# Design review: a minibinder for a Flavobacteriales DUF4625 protein

The starting design was a 66-residue minibinder that lay against its target with one loop and two helices. The target was a DUF4625 domain-containing protein from a Flavobacteriales bacterium, possibly just one domain of it.

Target sequence: MKSLKYILVALLLLAFSCKKEEVDPEFRITLKNTTPTNLQEFQENVMVTIEYQHPEGFMGFSDPDYLSLEIHDSRLTNPDFYHLQPLSPPSQTISIQGKINIEIDSPFRFGNGNSETLTYSLRIQDNKSKWSNTVTTPIITVNK

Starting design: MKKYSFTLEVDENMAKKRPLSPERLEAMVERLRGILEQGENPDTFLRYLRDRGITLTYKETDDDDQ

Backbone model:
């Protein structure tokens, strides 16, 4: 039964899928708003509003060297990382919900066309190095 | 095709708080190159960068010197 062996090996390979990040299923974010979604380059920042919930309530660090916000511009291969202001006191372990307004510097065209499109994919990290799920903005159009 | 030399400097405070990926920095340089090659005025883009703590300068290089 050689085909059964290959099926079993394929299933094992899928089980070995690379886990680069730790995701906590109880640490959730949802995308609430993105504005504007049609903008002139250099002139308008993009405001992204997310809602979060975390059973232990620890988000971000007061130390600005901790970069707990990941934003991935769809036109690039690699994300950028930012400091996220603490969302709860470090000494408290409580369930927390809230909204975060994230202001992203005005995108600009990388190329020479009259417009470009992009999305931002965002996730945030708690104080135990666990990432939330990822949320993705609607398509954003950047004009000359 | 004209040739350019570019220098990019990031404000020390900006670099600590908001490190930009090398890929994003490269995109800034390539966008300036594109503006210059199209014969457009780069001043709006350079001002946008300066307002954000990024100084990007350029110098047209001599064709004869390679």
């Amino acid at each position: 039964m050689k085909s059964l062996k290959y099926i079993l090996v394929a299933l094992l390979l899928l089980a070995f899928s690379c886990k680069k990040e730790e995701v906590d299923p109880e640490f959730r974010i949802t995308l609430k708003n993105t504005t504007p979604t049609n903008l002139q380059e250099f002139q308008e920042n993009v405001m992204v509003t997310i809602e979060y919930q975390h059973p232990e309530g620890f988000m971000g660090f007061s130390d600005p060297d901790y970069l707990s916000l990941e934003i991935h511009d769809s036109r690039l291969t690699n994300p950028d990382f930012y400091h996220l202001q603490p969302l709860s006191p470090p000494s408290q372990t409580i369930s927390i919900q809230g909204k975060i307004n994230i202001e992203i510097d005005s995108p600009f065209r990388f190329g020479n066309g009259n417009s470009e499109t992009l999305t931002y994919s965002l996730r945030i990290q708690d104080n135990k190095s666990k990432w939330s799920n990822t949320v993705t903005t609607p398509i954003i159009t950047v004009n000359k | 095709m004209k040739k350019y030399s570019f220098t990019l400097e990031v404000d020390e405070n900006m670099a600590k708080k908001r490190p930009l990926s090398p890929e994003r920095l490269e995109a800034m340089v390539e966008r300036l190159r594109g503006i210059l090659e199209q014969g457009e005025n780069p001043d709006t883009f350079l001002r946008y960068l300066r307002d954000r703590g990024i100084t990007l300068t350029y110098k047209e290089t001599d064709d004869d010197d390679q």

All structures and outcomes here are predictions, with no binding measurements behind them.

The binder's loop around Arg18 to Ser21 ran beside the target's Asp80 and Tyr82. Helix 1 stretched from the target's Leu76 to its Asn112, and helix 2 covered the target's Phe42 and Phe108.

## 1. Positions 23 and 24

With aspartate in place of Glu23 and glutamine in place of Arg24, both in helix 1, the variant ranked far lower than the start. No reliable pose emerged. Glu23 had hydrogen-bonded to the target's Thr77 and Asn78, and Arg24 had formed salt bridges with its Asp73 and Asp80. Shorter reach, lost charge or both may have been responsible.

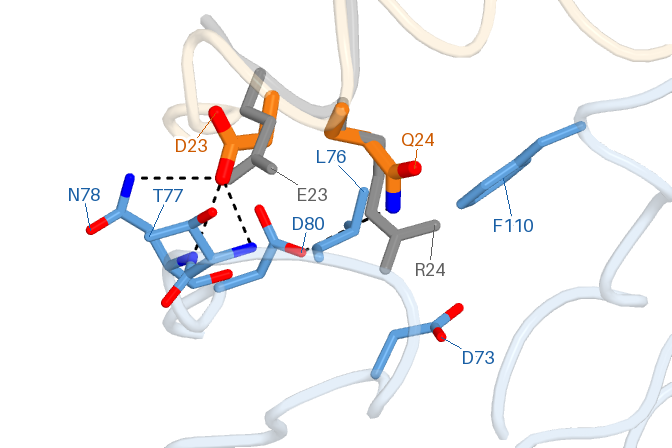
Substitutions at 23 and 24 (old side chains gray, new orange), with target residues including Asp73, Asn78 and Asp80 in blue. Throughout, dashed lines are the polar contacts of just the one model drawn; the text follows the consensus of the predictions, so the two can differ.

## 2. Positions 34, 35 and 48

Lysine in place of Gly34, methionine in place of Ile35 and histidine in place of Tyr48 scored far below the start, leaving the placement uncertain. The two helix 1 residues had made little or no contact. Tyr48, in helix 2, had packed against the target's Phe42, Ser106 and Phe108 and hydrogen-bonded to the Ser106 backbone. Its replacement was a plausible cause, though not isolated here.

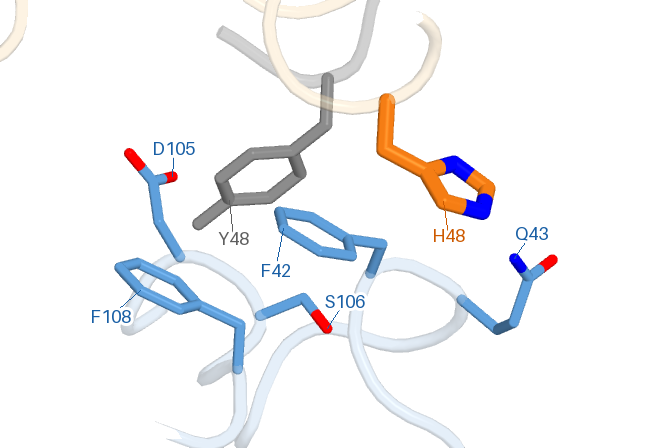
Histidine in place of Tyr48, with the target's Phe42, Ser106 and Phe108.

## 3. Positions 38 and 45

Alanine in place of Gln38 (helix 1) and tyrosine in place of Phe45 (helix 2) ranked about level with the start, which remained the working design. Tyr45 kept the aromatic packing against the target's Phe42 and Phe108. Ala38 lost touch with the target's Asn112, but the binder's Arg31 and Gly34 backbone gained hydrogen bonds to it, perhaps compensating.

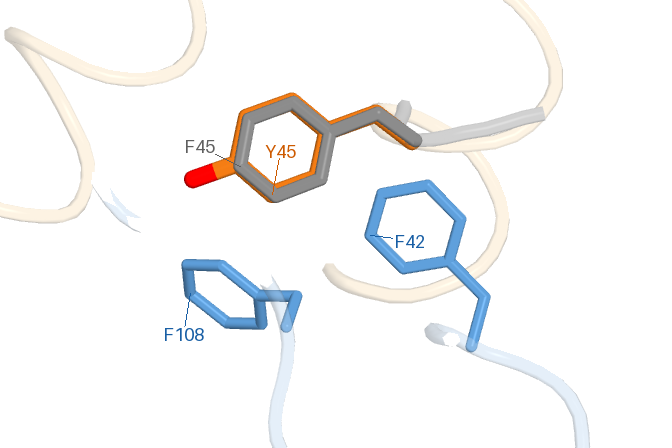
Tyrosine in place of Phe45, with the target's Phe42 and Phe108.

## 4. Positions 18 and 40

The variant with methionine in place of Arg18 and alanine in place of Glu40 ranked lower. These loop substitutions removed salt bridges to the target's Asp105 and Lys144, respectively, and Met18 no longer rested on its Tyr82. The binder's Pro19, Ser21 and Tyr48 also lost contacts, suggesting a wider loosening.

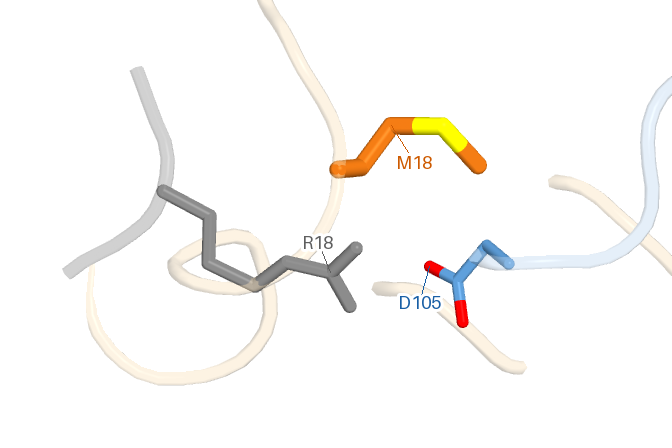
Methionine in place of Arg18 and the target's Asp105, with the old binder laid onto the new pose.

## 5. Positions 17, 52 and 62

Tyrosine in place of Lys17, asparagine in place of Arg52 and glycine in place of Asp62 scored far below the working design. The complex could not be modelled with confidence. Among the loop residues, Lys17 had only grazed the target and Asp62 had made no consistent contact. The clearest loss was the salt bridge from Arg52, in helix 2, to the target's Asp105, although any of the three could have mattered.

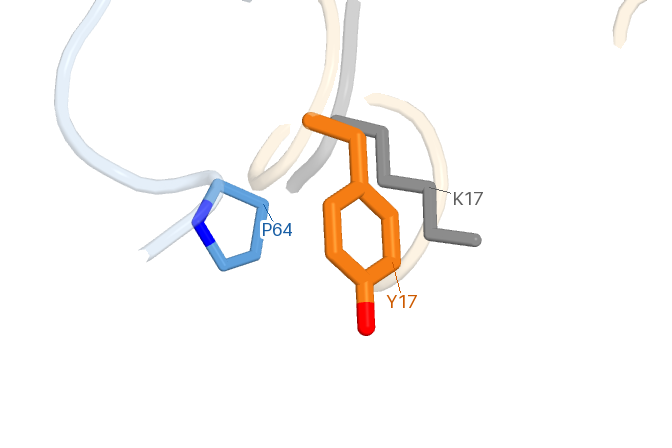
Tyrosine in place of Lys17, with the target's Pro64.

## 6. Positions 19, 24 and 31

Glycine in place of Pro19, asparagine in place of Arg24 and valine in place of Arg31 ranked far lower, without a dependable pose. Pro19 had leaned on the target's Leu67, and glycine probably made the loop more flexible. Helix 1 gave up two charges, one paired with the target's Asp73 and Asp80 and the other with its Glu41. These effects could not be separated.

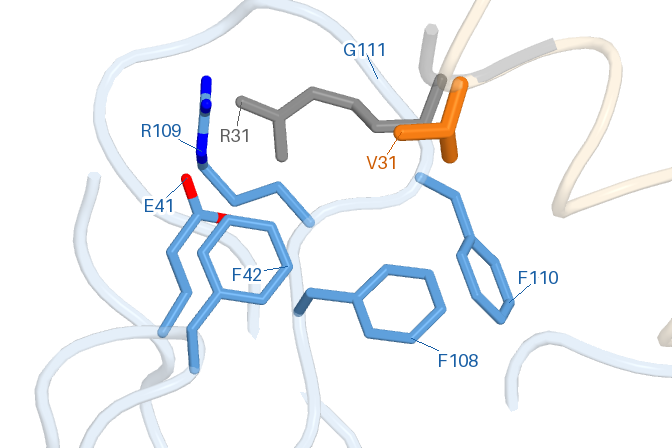
Valine in place of Arg31, with the target's Glu41, Phe108 and Arg109.

## 7. Positions 40 and 48

Combining alanine in place of Glu40 with lysine in place of Tyr48 put the variant far below the working design. Its position on the target was unresolved. Alanine could not pair with the target's Lys144, and a flexible, charged lysine was probably a poor replacement for a ring lying against the target's Phe42 and Phe108.

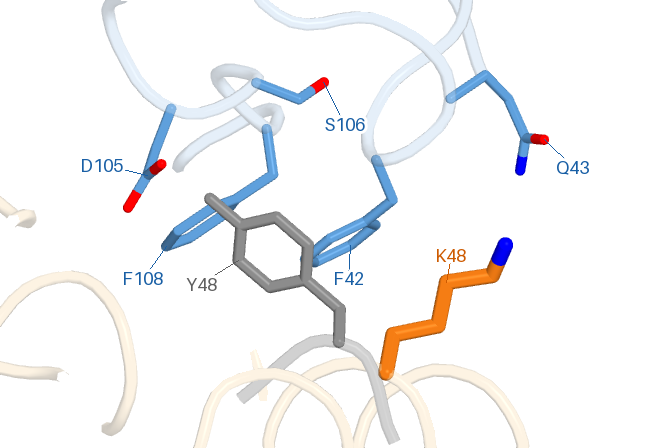
Lysine in place of Tyr48, with the target's Phe42, Ser106 and Phe108.

## 8. Positions 20 and 38

Phenylalanine in place of Leu20 and leucine in place of Gln38 scored above the start, and this became the working design. In the loop, Phe20 only brushed the target's Asp80, as leucine had. In helix 1, Leu38 lay against the target's Asn112, as glutamine had. The contacts did not explain the gain.

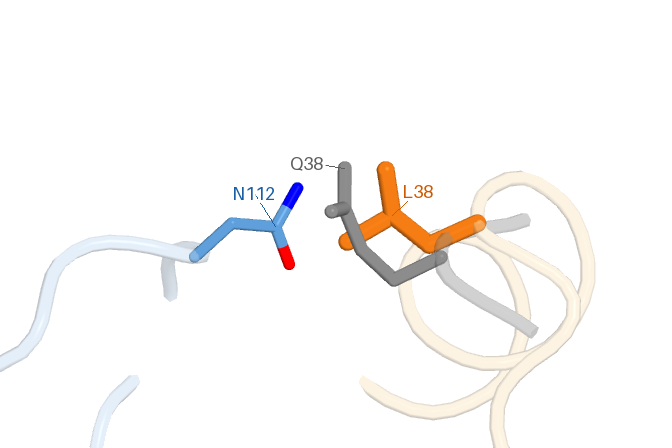
Leucine in place of Gln38, with the target's Asn112.

## 9. Position 48

On its own, histidine in place of Tyr48 ranked lower than the working design. It still met the target's Phe42 and Phe108 but lost the packing and hydrogen bond at Ser106, probably for lack of reach. The binder's Leu49 picked up the target's Phe108, while Arg31 lost that contact and Arg52 lost its salt bridge. Tyrosine appeared to support its neighbours too.

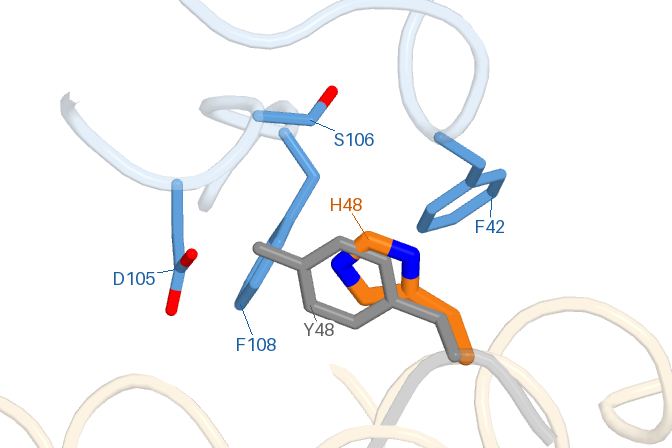
Histidine in place of Tyr48, with the target's Phe42, Asp105, Ser106 and Phe108.

## 10. Position 20

Glutamate in place of Phe20 scored below the working design. The loop residue's faint contact with the target's Asp80 disappeared. A negative charge may have been unwelcome near that aspartate, or the loop may have needed a hydrophobic residue here.

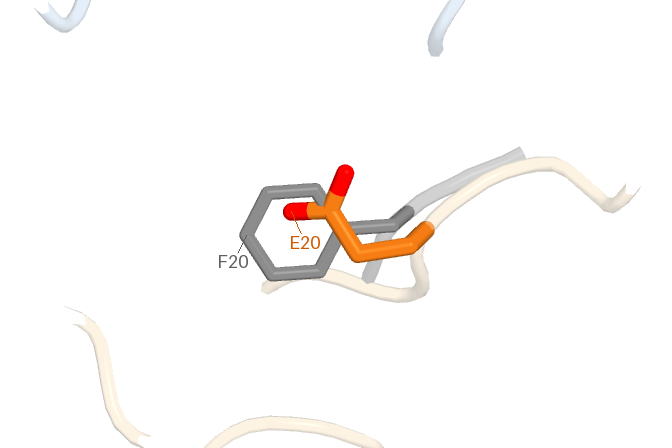
Glutamate in place of Phe20, with no target residue close enough to draw.

## 11. Positions 20 and 21

With methionine in place of Phe20 and histidine in place of Ser21, the variant ranked higher and was carried forward. Met20 remained at the fringe of the target's Asp80. His21 kept the backbone hydrogen bond to Asp80 and traded serine's side-chain bond for packing against the target's Asn78. That may have helped, but neither substitution was tested alone.

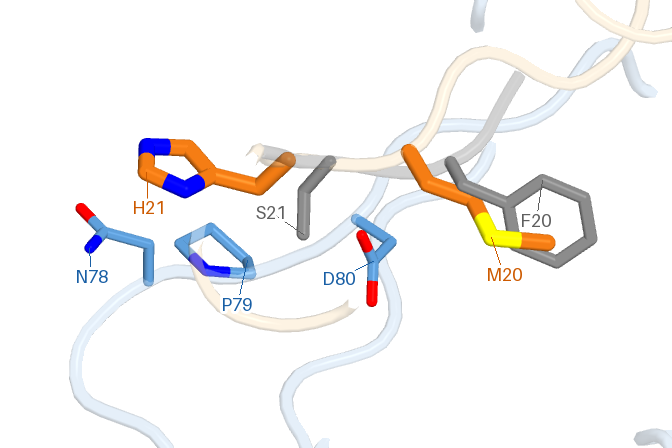
Methionine at 20 and histidine at 21, with the target's Asn78, Pro79 and Asp80.

## 12. Position 19

Arginine in place of Pro19 scored above the working design and replaced it. Arg19 kept the contact with the target's Leu67, and added packing and a backbone-to-backbone hydrogen bond with its Phe81. The binder's Lys17 gained a similar bond to the target's His83, and Arg18 settled back onto the target's Tyr82. Proline lacks a backbone NH, so replacing it plausibly let the loop pair along the target's strand.

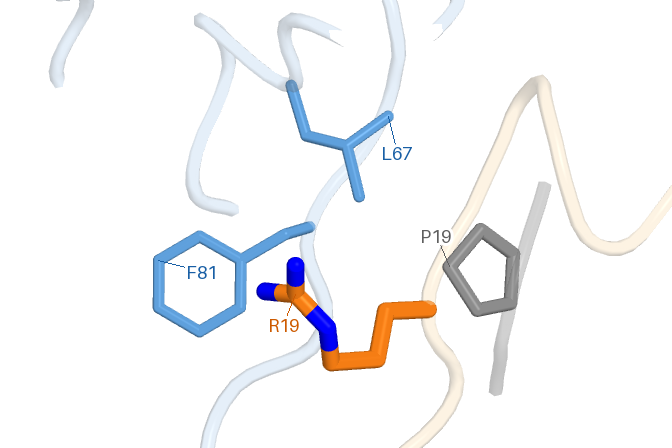
Arginine in place of Pro19, with the target's Leu67 and Phe81.

## 13. Position 52

The variant with asparagine in place of Arg52 ranked lower. The short, neutral side chain hardly reached the target's Asp105, so both packing and salt bridge were lost. A new contact between the binder's Leu49 and the target's Phe108 apparently did not compensate.

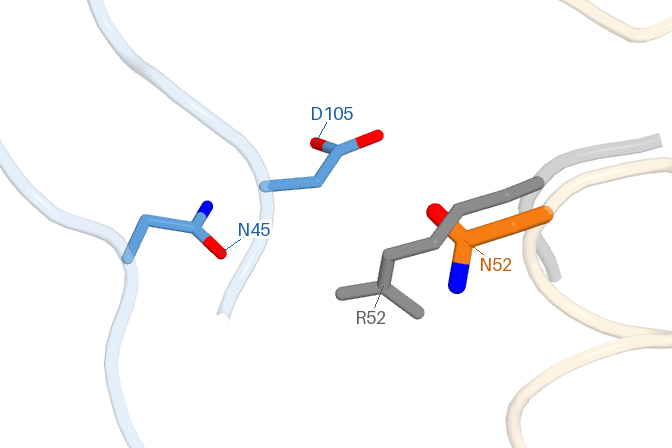
Asparagine in place of Arg52, with the target's Asn45 and Asp105.

## 14. Position 21

Lysine in place of His21 fell below the working design. It kept both the packing against the target's Asn78 and the backbone hydrogen bond to its Asp80, so the contacts left the drop unexplained.

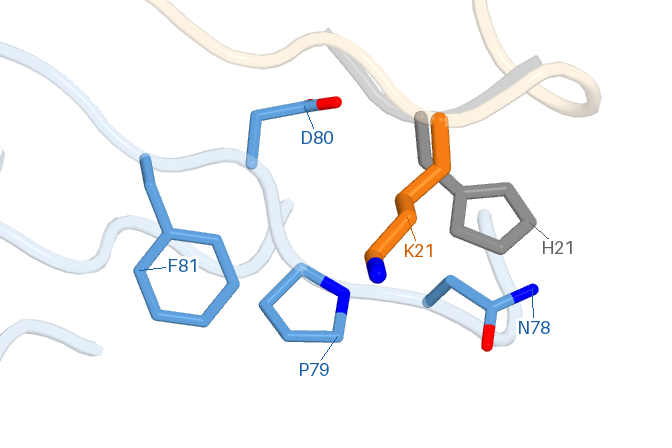
Lysine in place of His21, with the target's Asn78 to Phe81.

## 15. Position 31

Tryptophan in place of Arg31 ranked far lower. Its ring packed against the target's Phe42, Phe108 and Phe110, and the hydrogen bond to the target's Arg109 backbone survived. However, the salt bridge to the target's Glu41 vanished, and the binder's Leu38 lost the target's Asn112. Even among aromatic residues, this helix 1 position seemed to need arginine's charge or slender shape.

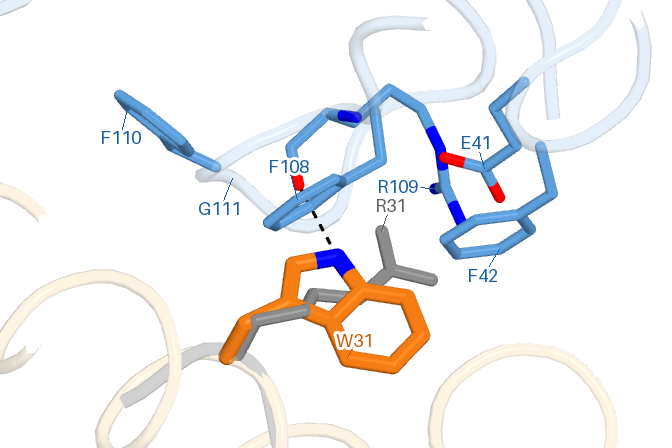
Tryptophan in place of Arg31, with the target's Glu41, Phe42, Phe108 and Phe110.

## 16. Positions 16, 20 and 34

Proline in place of Lys16, leucine in place of Met20 and serine in place of Gly34 scored above the working design and were kept. In the loop, Pro16 skimmed the target's His83, Leu20 packed against its Asp80 and Tyr82, and Lys17 gained a salt bridge to its Asp65. In helix 1, Ser34 hydrogen-bonded to the target's Asn112. Leucine had made little contact in the starting design, so its fit probably depended on the altered loop. No single substitution could be credited.

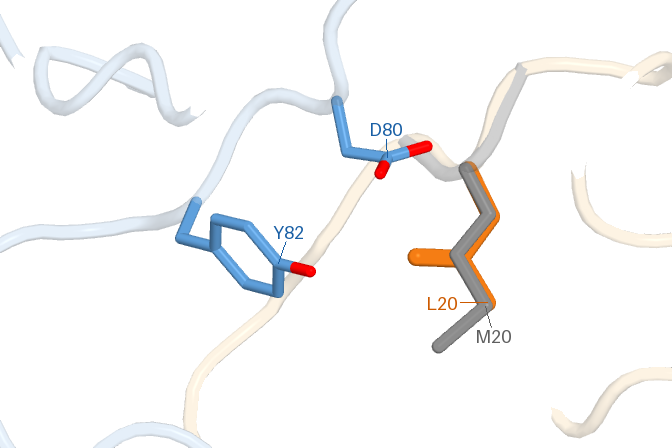
Leucine in place of Met20, with the target's Asp80 and Tyr82.

## What the target wants

Variant 16 was the best overall, ranking far higher than the start with a confidently predicted interface. It carried Pro16, Arg19, His21, Ser34 and Leu38.

Final design: MKKYSFTLEVDENMAPKRRLHPERLEAMVERLRSILELGENPDTFLRYLRDRGITLTYKETDDDDQ

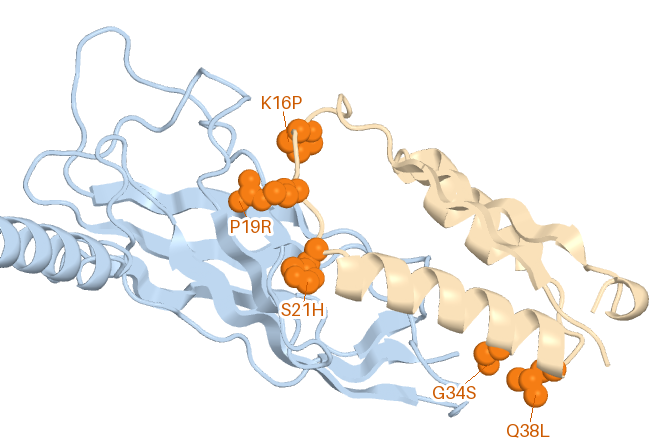
The final complex, with the target pale blue, the binder pale orange and side chains that differ from the start as orange spheres.

The predictions favored a binder loop paired with the backbone at the target's Phe81 and His83. Arginine outranked proline at 19, histidine outranked lysine at 21, and position 20 suited a hydrophobic side chain.

They also favored long, charged side chains opposite the target's acidic residues: Arg31 for Glu41, Arg52 for Asp105 and, on evidence from combined substitutions only, Arg24 for Asp73 and Asp80. Support for the binder's Arg18, Glu23, Ser34, Leu38 and Glu40 was similarly indirect. Over the target's Phe42 and Phe108, the preferred cover was aromatic, with phenylalanine or tyrosine at 45 and tyrosine at 48.

The choices to avoid, by these predictions, were glutamate at 20, tryptophan at 31, histidine at 48 and asparagine at 52, and probably also lysine at 48 or a neutral residue at 24.